# A minibinder against an ASCH domain surface of rings and carboxylates

Aromatic rings, prolines and aliphatic side chains lie next to acidic groups at this site on an ASCH domain-containing protein from Phyllobacteriaceae. The chemical problem is to cover an uneven, largely nonpolar surface while leaving its hydroxyls and carboxylates either a partner or access to water. The structures and binding effects here are model predictions, and experiments might show something different.

Target sequence: MLDLPVYTPQNWYWSVGEDARIWSSKARGYVESVPKGTPVTPIKSESDLTDVLAVHDVEGPVVRIPDRVSPAQAEIALYQHDNGILLGRVNALIEAYPYEPVRIWWRKATYISRGHPYLWALSIELGLADEMVDTLFLTAAKL

Starting binder sequence: MPSEDLARIVKAAADDLGLNAERPLTKNERKAVFAIVAQELFNFGQRYGIDRKSPRDVRRWLRSLRGKRGFILREMRKFRAME

Folding the sequences together gives this model.
Amino acid sequence: MLDLPVYTPQNWYWSVGEDARIWSSKARGYVESVPKGTPVTPIKSESDLTDVLAVHDVEGPVVRIPDRVSPAQAEIALYQHDNGILLGRVNALIEAYPYEPVRIWWRKATYISRGHPYLWALSIELGLADEMVDTLFLTAAKL
Amino acid sequence: MPSEDLARIVKAAADDLGLNAERPLTKNERKAVFAIVAQELFNFGQRYGIDRKSPRDVRRWLRSLRGKRGFILREMRKFRAME
Repeated sequence: MLDLPVYTPQNWYWSVGEDARIWSSKARGYVESVPKGTPVTPIKSESDLTDVLAVHDVEGPVVRIPDRVSPAQAEIALYQHDNGILLGRVNALIEAYPYEPVRIWWRKATYISRGHPYLWALSIELGLADEMVDTLFLTAAKL
Repeated sequence: MPSEDLARIVKAAADDLGLNAERPLTKNERKAVFAIVAQELFNFGQRYGIDRKSPRDVRRWLRSLRGKRGFILREMRKFRAME
């Protein structure tokens, strides 16, 4: 009698992103193929996969946070986050920021560095955890 | 970085530099002080490396701010005059 495989996050296969590369939890890496009939669960991104596997204490792909993004990428990512609410909060904070160099930096920077001190200051004012800023950078880099 | 870390950094810098000797810093003054000293923290970390969660490393950085005291005081005088 044919039985369906039981989900085991330690030994599972994931189709990651639009490229549909296959991640094997057991191999802790991408594989070229799986045996015919092997269940493969689609997942949106490496970041999502790492999050899912972390619930089970299983190592996922290493996600590298981009060092910098363009101002356009940053603003579009902020806009997309919660239907423009976060972008609106950032714009209001910049307009009202009492130290003018912060405003000049936001308006004139040719790139937004993940480690920039004014980004750190803004993230504190906005209550954004490092993980959220990392996610915003990942989103921005794809735009 | 949590907001208590911000308050701790600003208070330490203000105390060490005498910025609050006559009165507590206003909310806007705290923001200005943070932006100014955050730039110096970034510069220090680029030169020497720093773990911002390490009390020893934060103390090293705060000591280095004394070499920047003149600049910070001039920036704050300008800020206060415009406010």

The binder has 83 residues, and every residue numbered above that belongs to the target. Binder helix 2 runs from the target loop bearing Pro98 and Tyr99 across the helical stretch from Pro117 to Glu125. Helix 1 meets target Trp120 and Ile124, and helix 3 meets the loop. Each trial modifies the running best, initially the starting design, and is judged against it.

## The contact face of helix 2

Trial 1, K31H/A35I, is predicted to be neutral. Binder Lys31 lies against target Pro98 and forms a salt bridge with Glu125, whereas His31 hydrogen bonds to Tyr97. Binder Ala35 touches Tyr99 and Tyr118, while the larger Ile35 meets Tyr118, Trp120 and Ala121. The binder shifts, gaining a hydrogen bond from Gln39 to target Tyr118 as Asn28 and Ala32 leave the loop. Gains and losses may cancel, though the two swaps cannot be judged separately. Neither is kept.

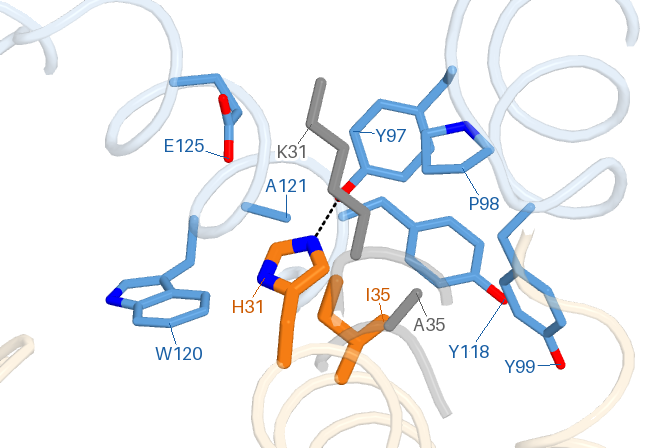
K31H/A35I is shown with old side chains in gray, new ones in orange and target residues, including Tyr97, Tyr118, Trp120 and Glu125, in blue. In every panel, a dashed line is a polar contact in that particular model; only those that persist from model to model count as bonds in the text.

Trial 2 makes the swap K31W, which is predicted to weaken binding. The flexible lysine fits beside target Pro98 and Glu125, but with tryptophan the model cannot place the binder reliably. A rigid double ring may be too large for that space. The starting design remains the running best.

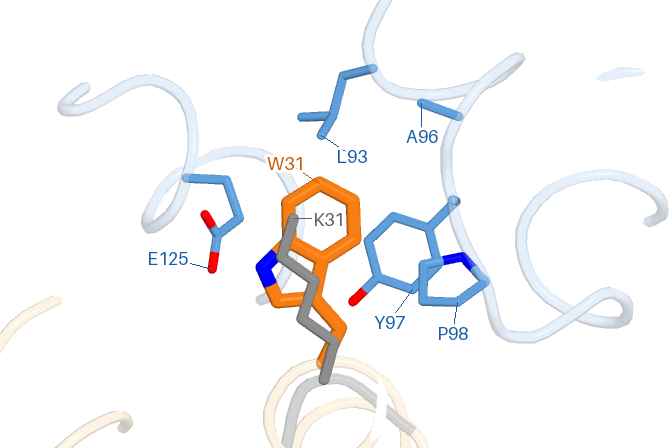
K31W is shown with target Leu93, Ala96, Tyr97, Pro98 and Glu125.

In trial 3, A38K gives a far poorer predicted binder. Binder Ala38 rests its methyl group on target Pro117, and the lysine variant has no dependable bound arrangement. A long, charged side chain probably finds neither room nor enough water against this nonpolar patch. Alanine stays.

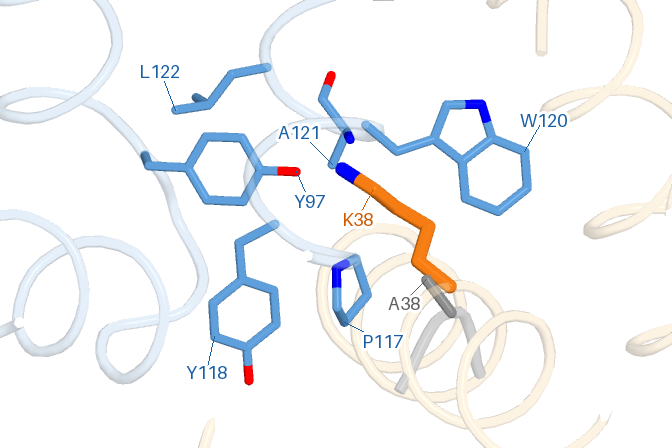
The A38K variant is laid onto the earlier design's pose, beside target Pro117, Tyr118, Trp120 and Ala121.

Trial 4, N28Y, is predicted to impair binding. Binder Asn28, near the beginning of helix 2, lies against target Pro98. Tyrosine often stacks well on proline, but here the binder's position becomes uncertain, which suggests that the spacing does not suit a large ring. The swap is dropped.

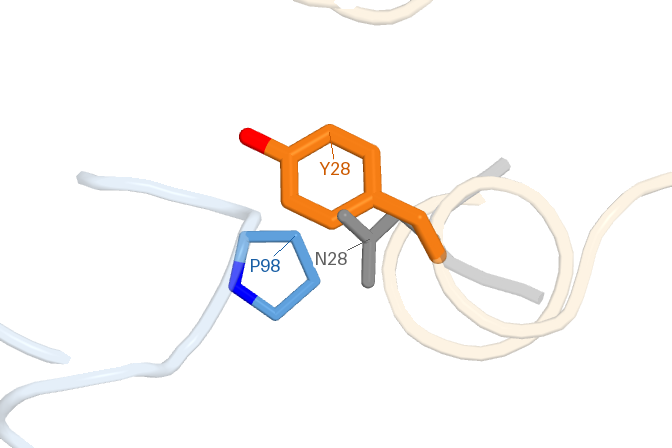
N28Y is shown with target Pro98.

## Helix 3 and the flanks of the site

Trial 5 introduces F79A and is predicted to strengthen binding greatly. Phe79 in binder helix 3 contacts target Pro98, and Ala79 keeps that contact with only a methyl group. Binder Phe71 and Glu75 now rest against target Tyr99, and Ala35 reaches Tyr97. In exchange, the salt bridge from Lys31 to Glu125 goes, as do the contacts of Ala32 with Tyr99 and Leu41 with Trp120. A plausible reading is that the phenyl ring props helix 3 away from the loop, and that removing it lets the surfaces settle together. This variant becomes the running best.

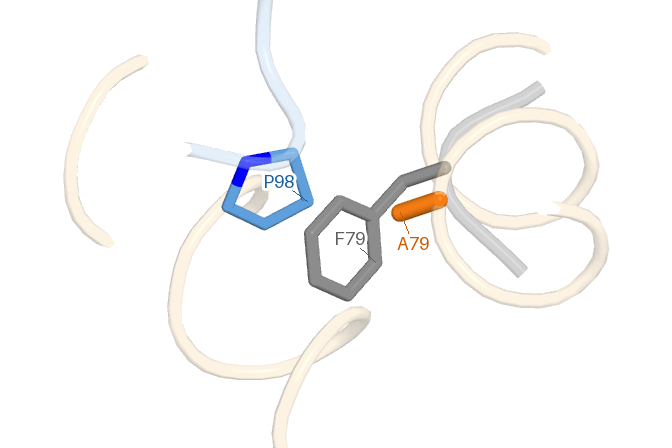
F79A is shown at target Pro98, with the old binder laid onto the new pose.

With R52Y/F71I, trial 6 yields a better predicted binder. Arg52, in a binder loop, lies against target Trp120, which Tyr52 only grazes. Phe71 in helix 3 touches target Tyr99, while Ile71 has no consistent partner on the target. Both positions lose contact, so the contacts do not explain the gain, and neither swap can be credited alone. Both are carried forward with F79A.

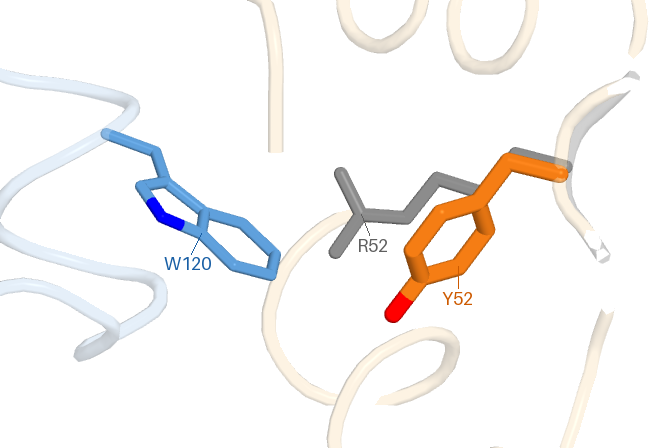
R52Y is shown with target Trp120.

Trial 7, F42H, leaves predicted binding about the same. Phe42 in binder helix 2 spans target Pro117 and Trp120, whereas the smaller, more polar histidine touches only Pro117. The reach from this position to Trp120 appears to add little. The running best keeps phenylalanine.

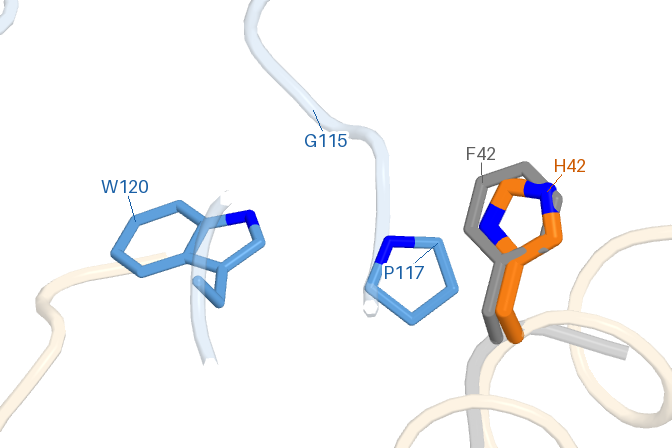
F42H is shown with target Gly115, Pro117 and Trp120.

In trial 8, A79E makes the design far less likely to bind, by the model. Binder Ala79 sits against target Pro98, and with glutamate no trustworthy complex emerges. A carboxylate pressed against proline would shed water without gaining a hydrogen bond from the ring. Taken with the phenylalanine comparison, this suggests that the position suits something small and uncharged. Ala79 is retained.

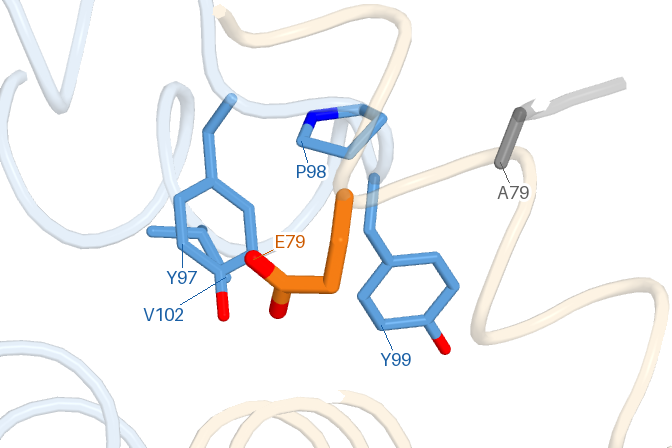
The A79E variant is laid onto the earlier design's pose, near target Tyr97, Pro98, Tyr99 and Val102.

## The target's Pro98 loop and Trp120 patch

Trial 9 tests K31V, with a neutral predicted effect. In the running best, binder Lys31 lies along target Tyr97, Pro98 and Glu125 and makes a backbone hydrogen bond to Tyr97. Valine touches the same residues without that bond. Elsewhere, binder Ala32 settles onto Pro98 and Phe42 leaves Trp120. The positive charge at position 31 therefore seems dispensable, despite the nearby glutamate. The running best is unchanged.

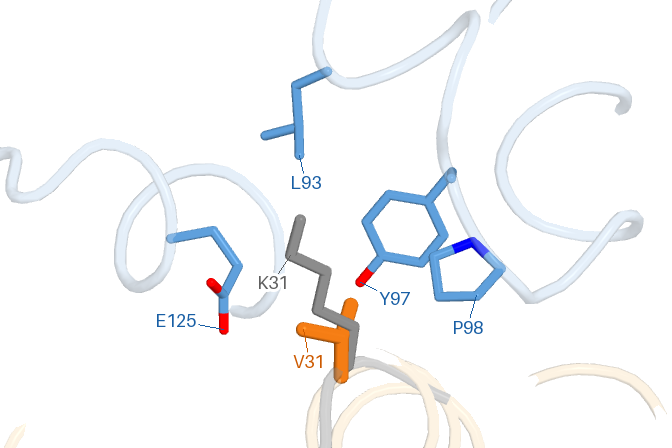
K31V is shown with target Leu93, Tyr97, Pro98 and Glu125.

Trial 10, A32W, is predicted to be strongly deleterious. Binder Ala32 only brushes target Pro98 and Tyr99, and the tryptophan variant cannot be positioned with any certainty. Light contact need not mean that there is a cavity to fill: the gap between helix 2 and the loop is probably much too narrow for an indole. The swap is discarded.

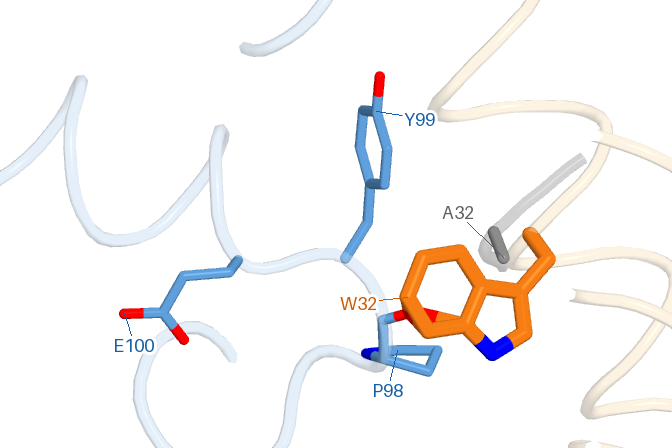
A32W is shown with target Pro98, Tyr99 and Glu100.

The swap in trial 11, L6H, is predicted to weaken binding. Leu6 in binder helix 1 leans on target Trp120. Histidine does too, but binder Met1 and Phe42 both lose touch with that ring. The polar imidazole may be a poorer cover for the indole than leucine, and may unsettle the nonpolar side chains gathered around it. Leucine stays.

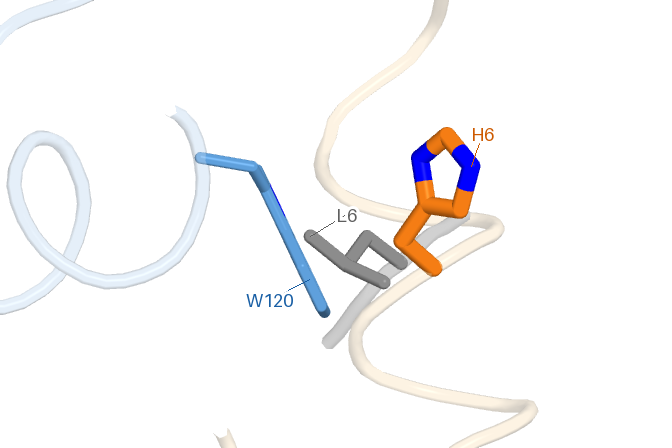
L6H is shown with target Trp120.

Trial 12 combines A32Y/A79F and produces a much poorer predicted binder. Both binder alanines face target Pro98, with Ala32 also skimming Tyr99, and with rings in their place the model finds no convincing fit. Crowding at the loop would agree with the earlier results at both positions, although this trial cannot divide the loss between them. Neither swap is kept.

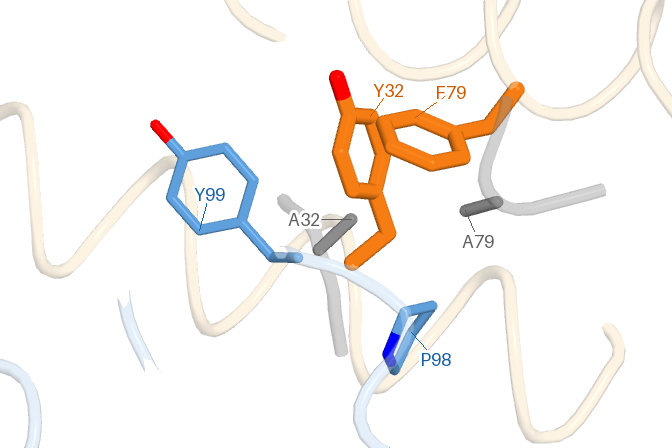
A32Y/A79F is shown with target Pro98 and Tyr99.

In trial 13, F42S is predicted to make little difference to binding. Like histidine, serine at binder position 42 keeps the contact with target Pro117 and gives up the one with Trp120. Even removing the ring altogether is tolerated, so this position probably contributes little through its size or hydrophobicity. Phe42 remains in the running best.

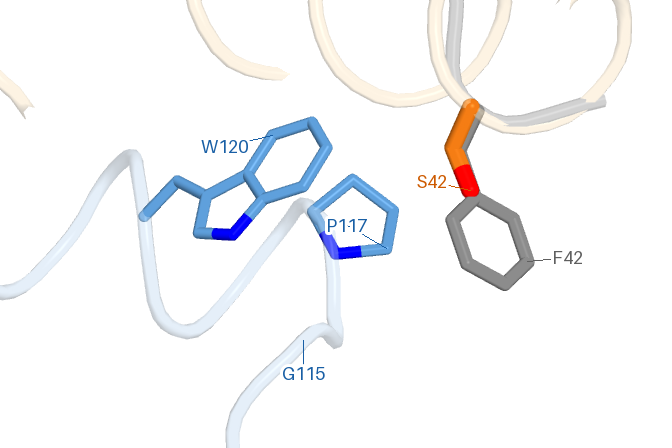
F42S is shown with target Gly115, Pro117 and Trp120.

## Helix 2 beside target Tyr97 and Glu125

Trial 14, F34L, is predicted to improve binding. Binder Phe34 contacts Ala121 and Ile124 on the target helix. Leu34 keeps both and also meets Glu125, while further along helix 2, Gln39 gains a hydrogen bond to target Tyr118. Leucine is still hydrophobic, but its smaller, branched side chain may fit this surface more closely than a flat ring and so bring the glutamine into range. The swap joins F79A and R52Y/F71I in the running best.

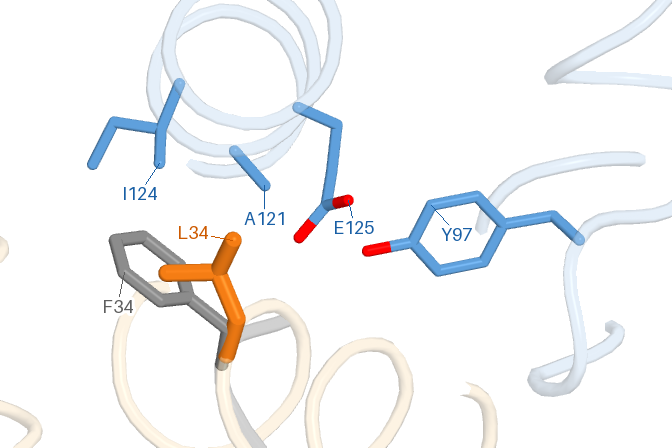
F34L is shown with target Tyr97, Ala121, Ile124 and Glu125.

Trial 15 brings in A35Y, which is predicted to impair binding severely. Binder Ala35 nestles among target Tyr97, Tyr99 and Tyr118. Tyrosine keeps those neighbours, adds Val102 and Ala121, and hydrogen bonds to the backbone of Leu122. Binder Lys31 also regains its salt bridge to Glu125, and Ala32 its contact with Tyr99. However, binder Ser3 loses its backbone and side-chain hydrogen bonds to target Asp130, and Arg30 loses its salt bridge to Glu125. Since isoleucine is tolerated here alongside K31H, the likely trouble is the greater length of tyrosine, which may lever other parts of the binder out of place despite richer local contacts. Ala35 is retained.

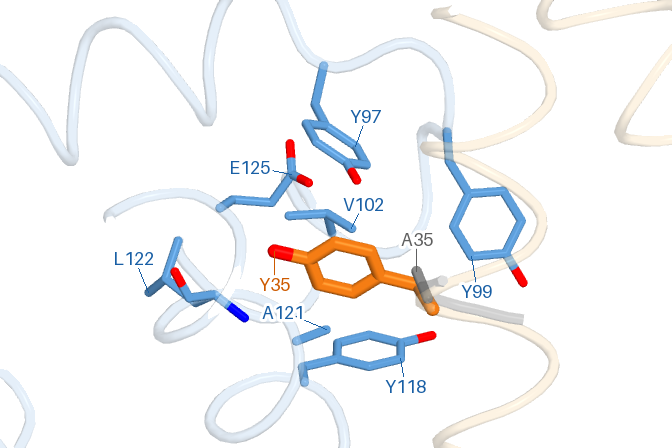
A35Y is shown among target Tyr97, Tyr99, Val102, Tyr118, Ala121 and Leu122.

With K31A, the design in trial 16 is about as likely to bind as the running best, by the model. Binder Ala31 preserves the backbone hydrogen bond to target Tyr97 and still touches Tyr97 and Pro98. It no longer reaches Glu125, and the salt bridge from binder Arg30 to that glutamate also disappears. Charge pairing with Glu125 thus seems to matter little, and its loss from Arg30 is unlikely to explain the A35Y result alone. The swap is not carried forward.

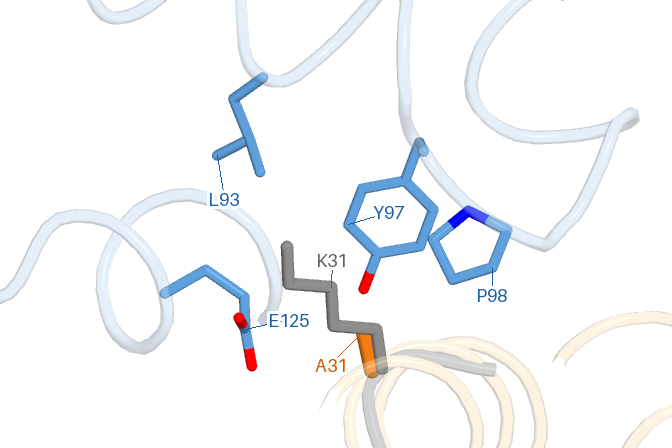
K31A is shown with target Leu93, Tyr97, Pro98 and Glu125.

## The interface as a whole

The overall best is the design from trial 14, which carries F34L/R52Y/F71I/F79A. It is a far better predicted binder than the starting design, and its interface is modelled with confidence.

Final binder sequence: MPSEDLARIVKAAADDLGLNAERPLTKNERKAVLAIVAQELFNFGQRYGIDYKSPRDVRRWLRSLRGKRGIILREMRKARAME

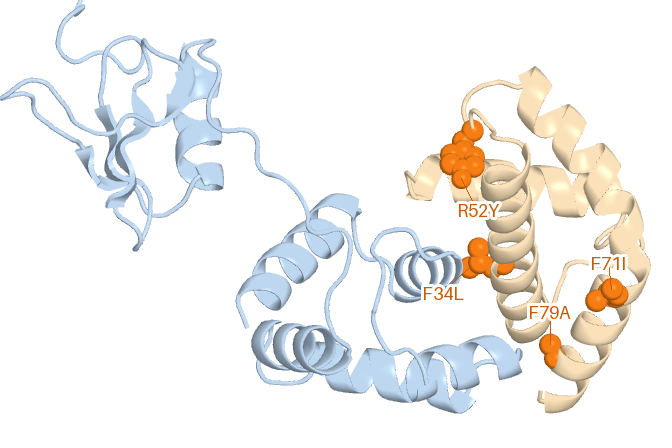
The final complex is shown with the target in pale blue, the binder in pale orange and the side chains of F34L/R52Y/F71I/F79A as orange spheres.

Binder helix 2 carries most of the modelled interface. Leu34 lies on the target helix, Ala35 among the tyrosines, Ile36 against Tyr99 and Ala38 on Pro117, while Gln39 hydrogen bonds to Tyr118. Helix 3 covers the target loop with Glu75, Ala79 and Met82. At the binder's N-terminal end, Met1 and Leu6 cover target Trp120, and Ser3 hydrogen bonds to Asp130.

The predictions favor compact side chains opposite this target's rings: alanine at binder positions 32, 35, 38 and 79, and asparagine over tyrosine at 28. Against the target helix they favor leucine, over phenylalanine at 34 and over histidine at 6. Tyr52 and Ile71 are favored as a pair, for reasons the contacts leave open. There is more freedom at position 31, which accepts lysine, valine or alanine, and at 42, which accepts phenylalanine, histidine or serine, and a salt bridge to target Glu125 appears optional. By the model, the things to avoid are large aromatic side chains at 28, 31, 32, 35 and 79, and long, charged ones at 38 and 79, where the binder rests directly on the target's prolines.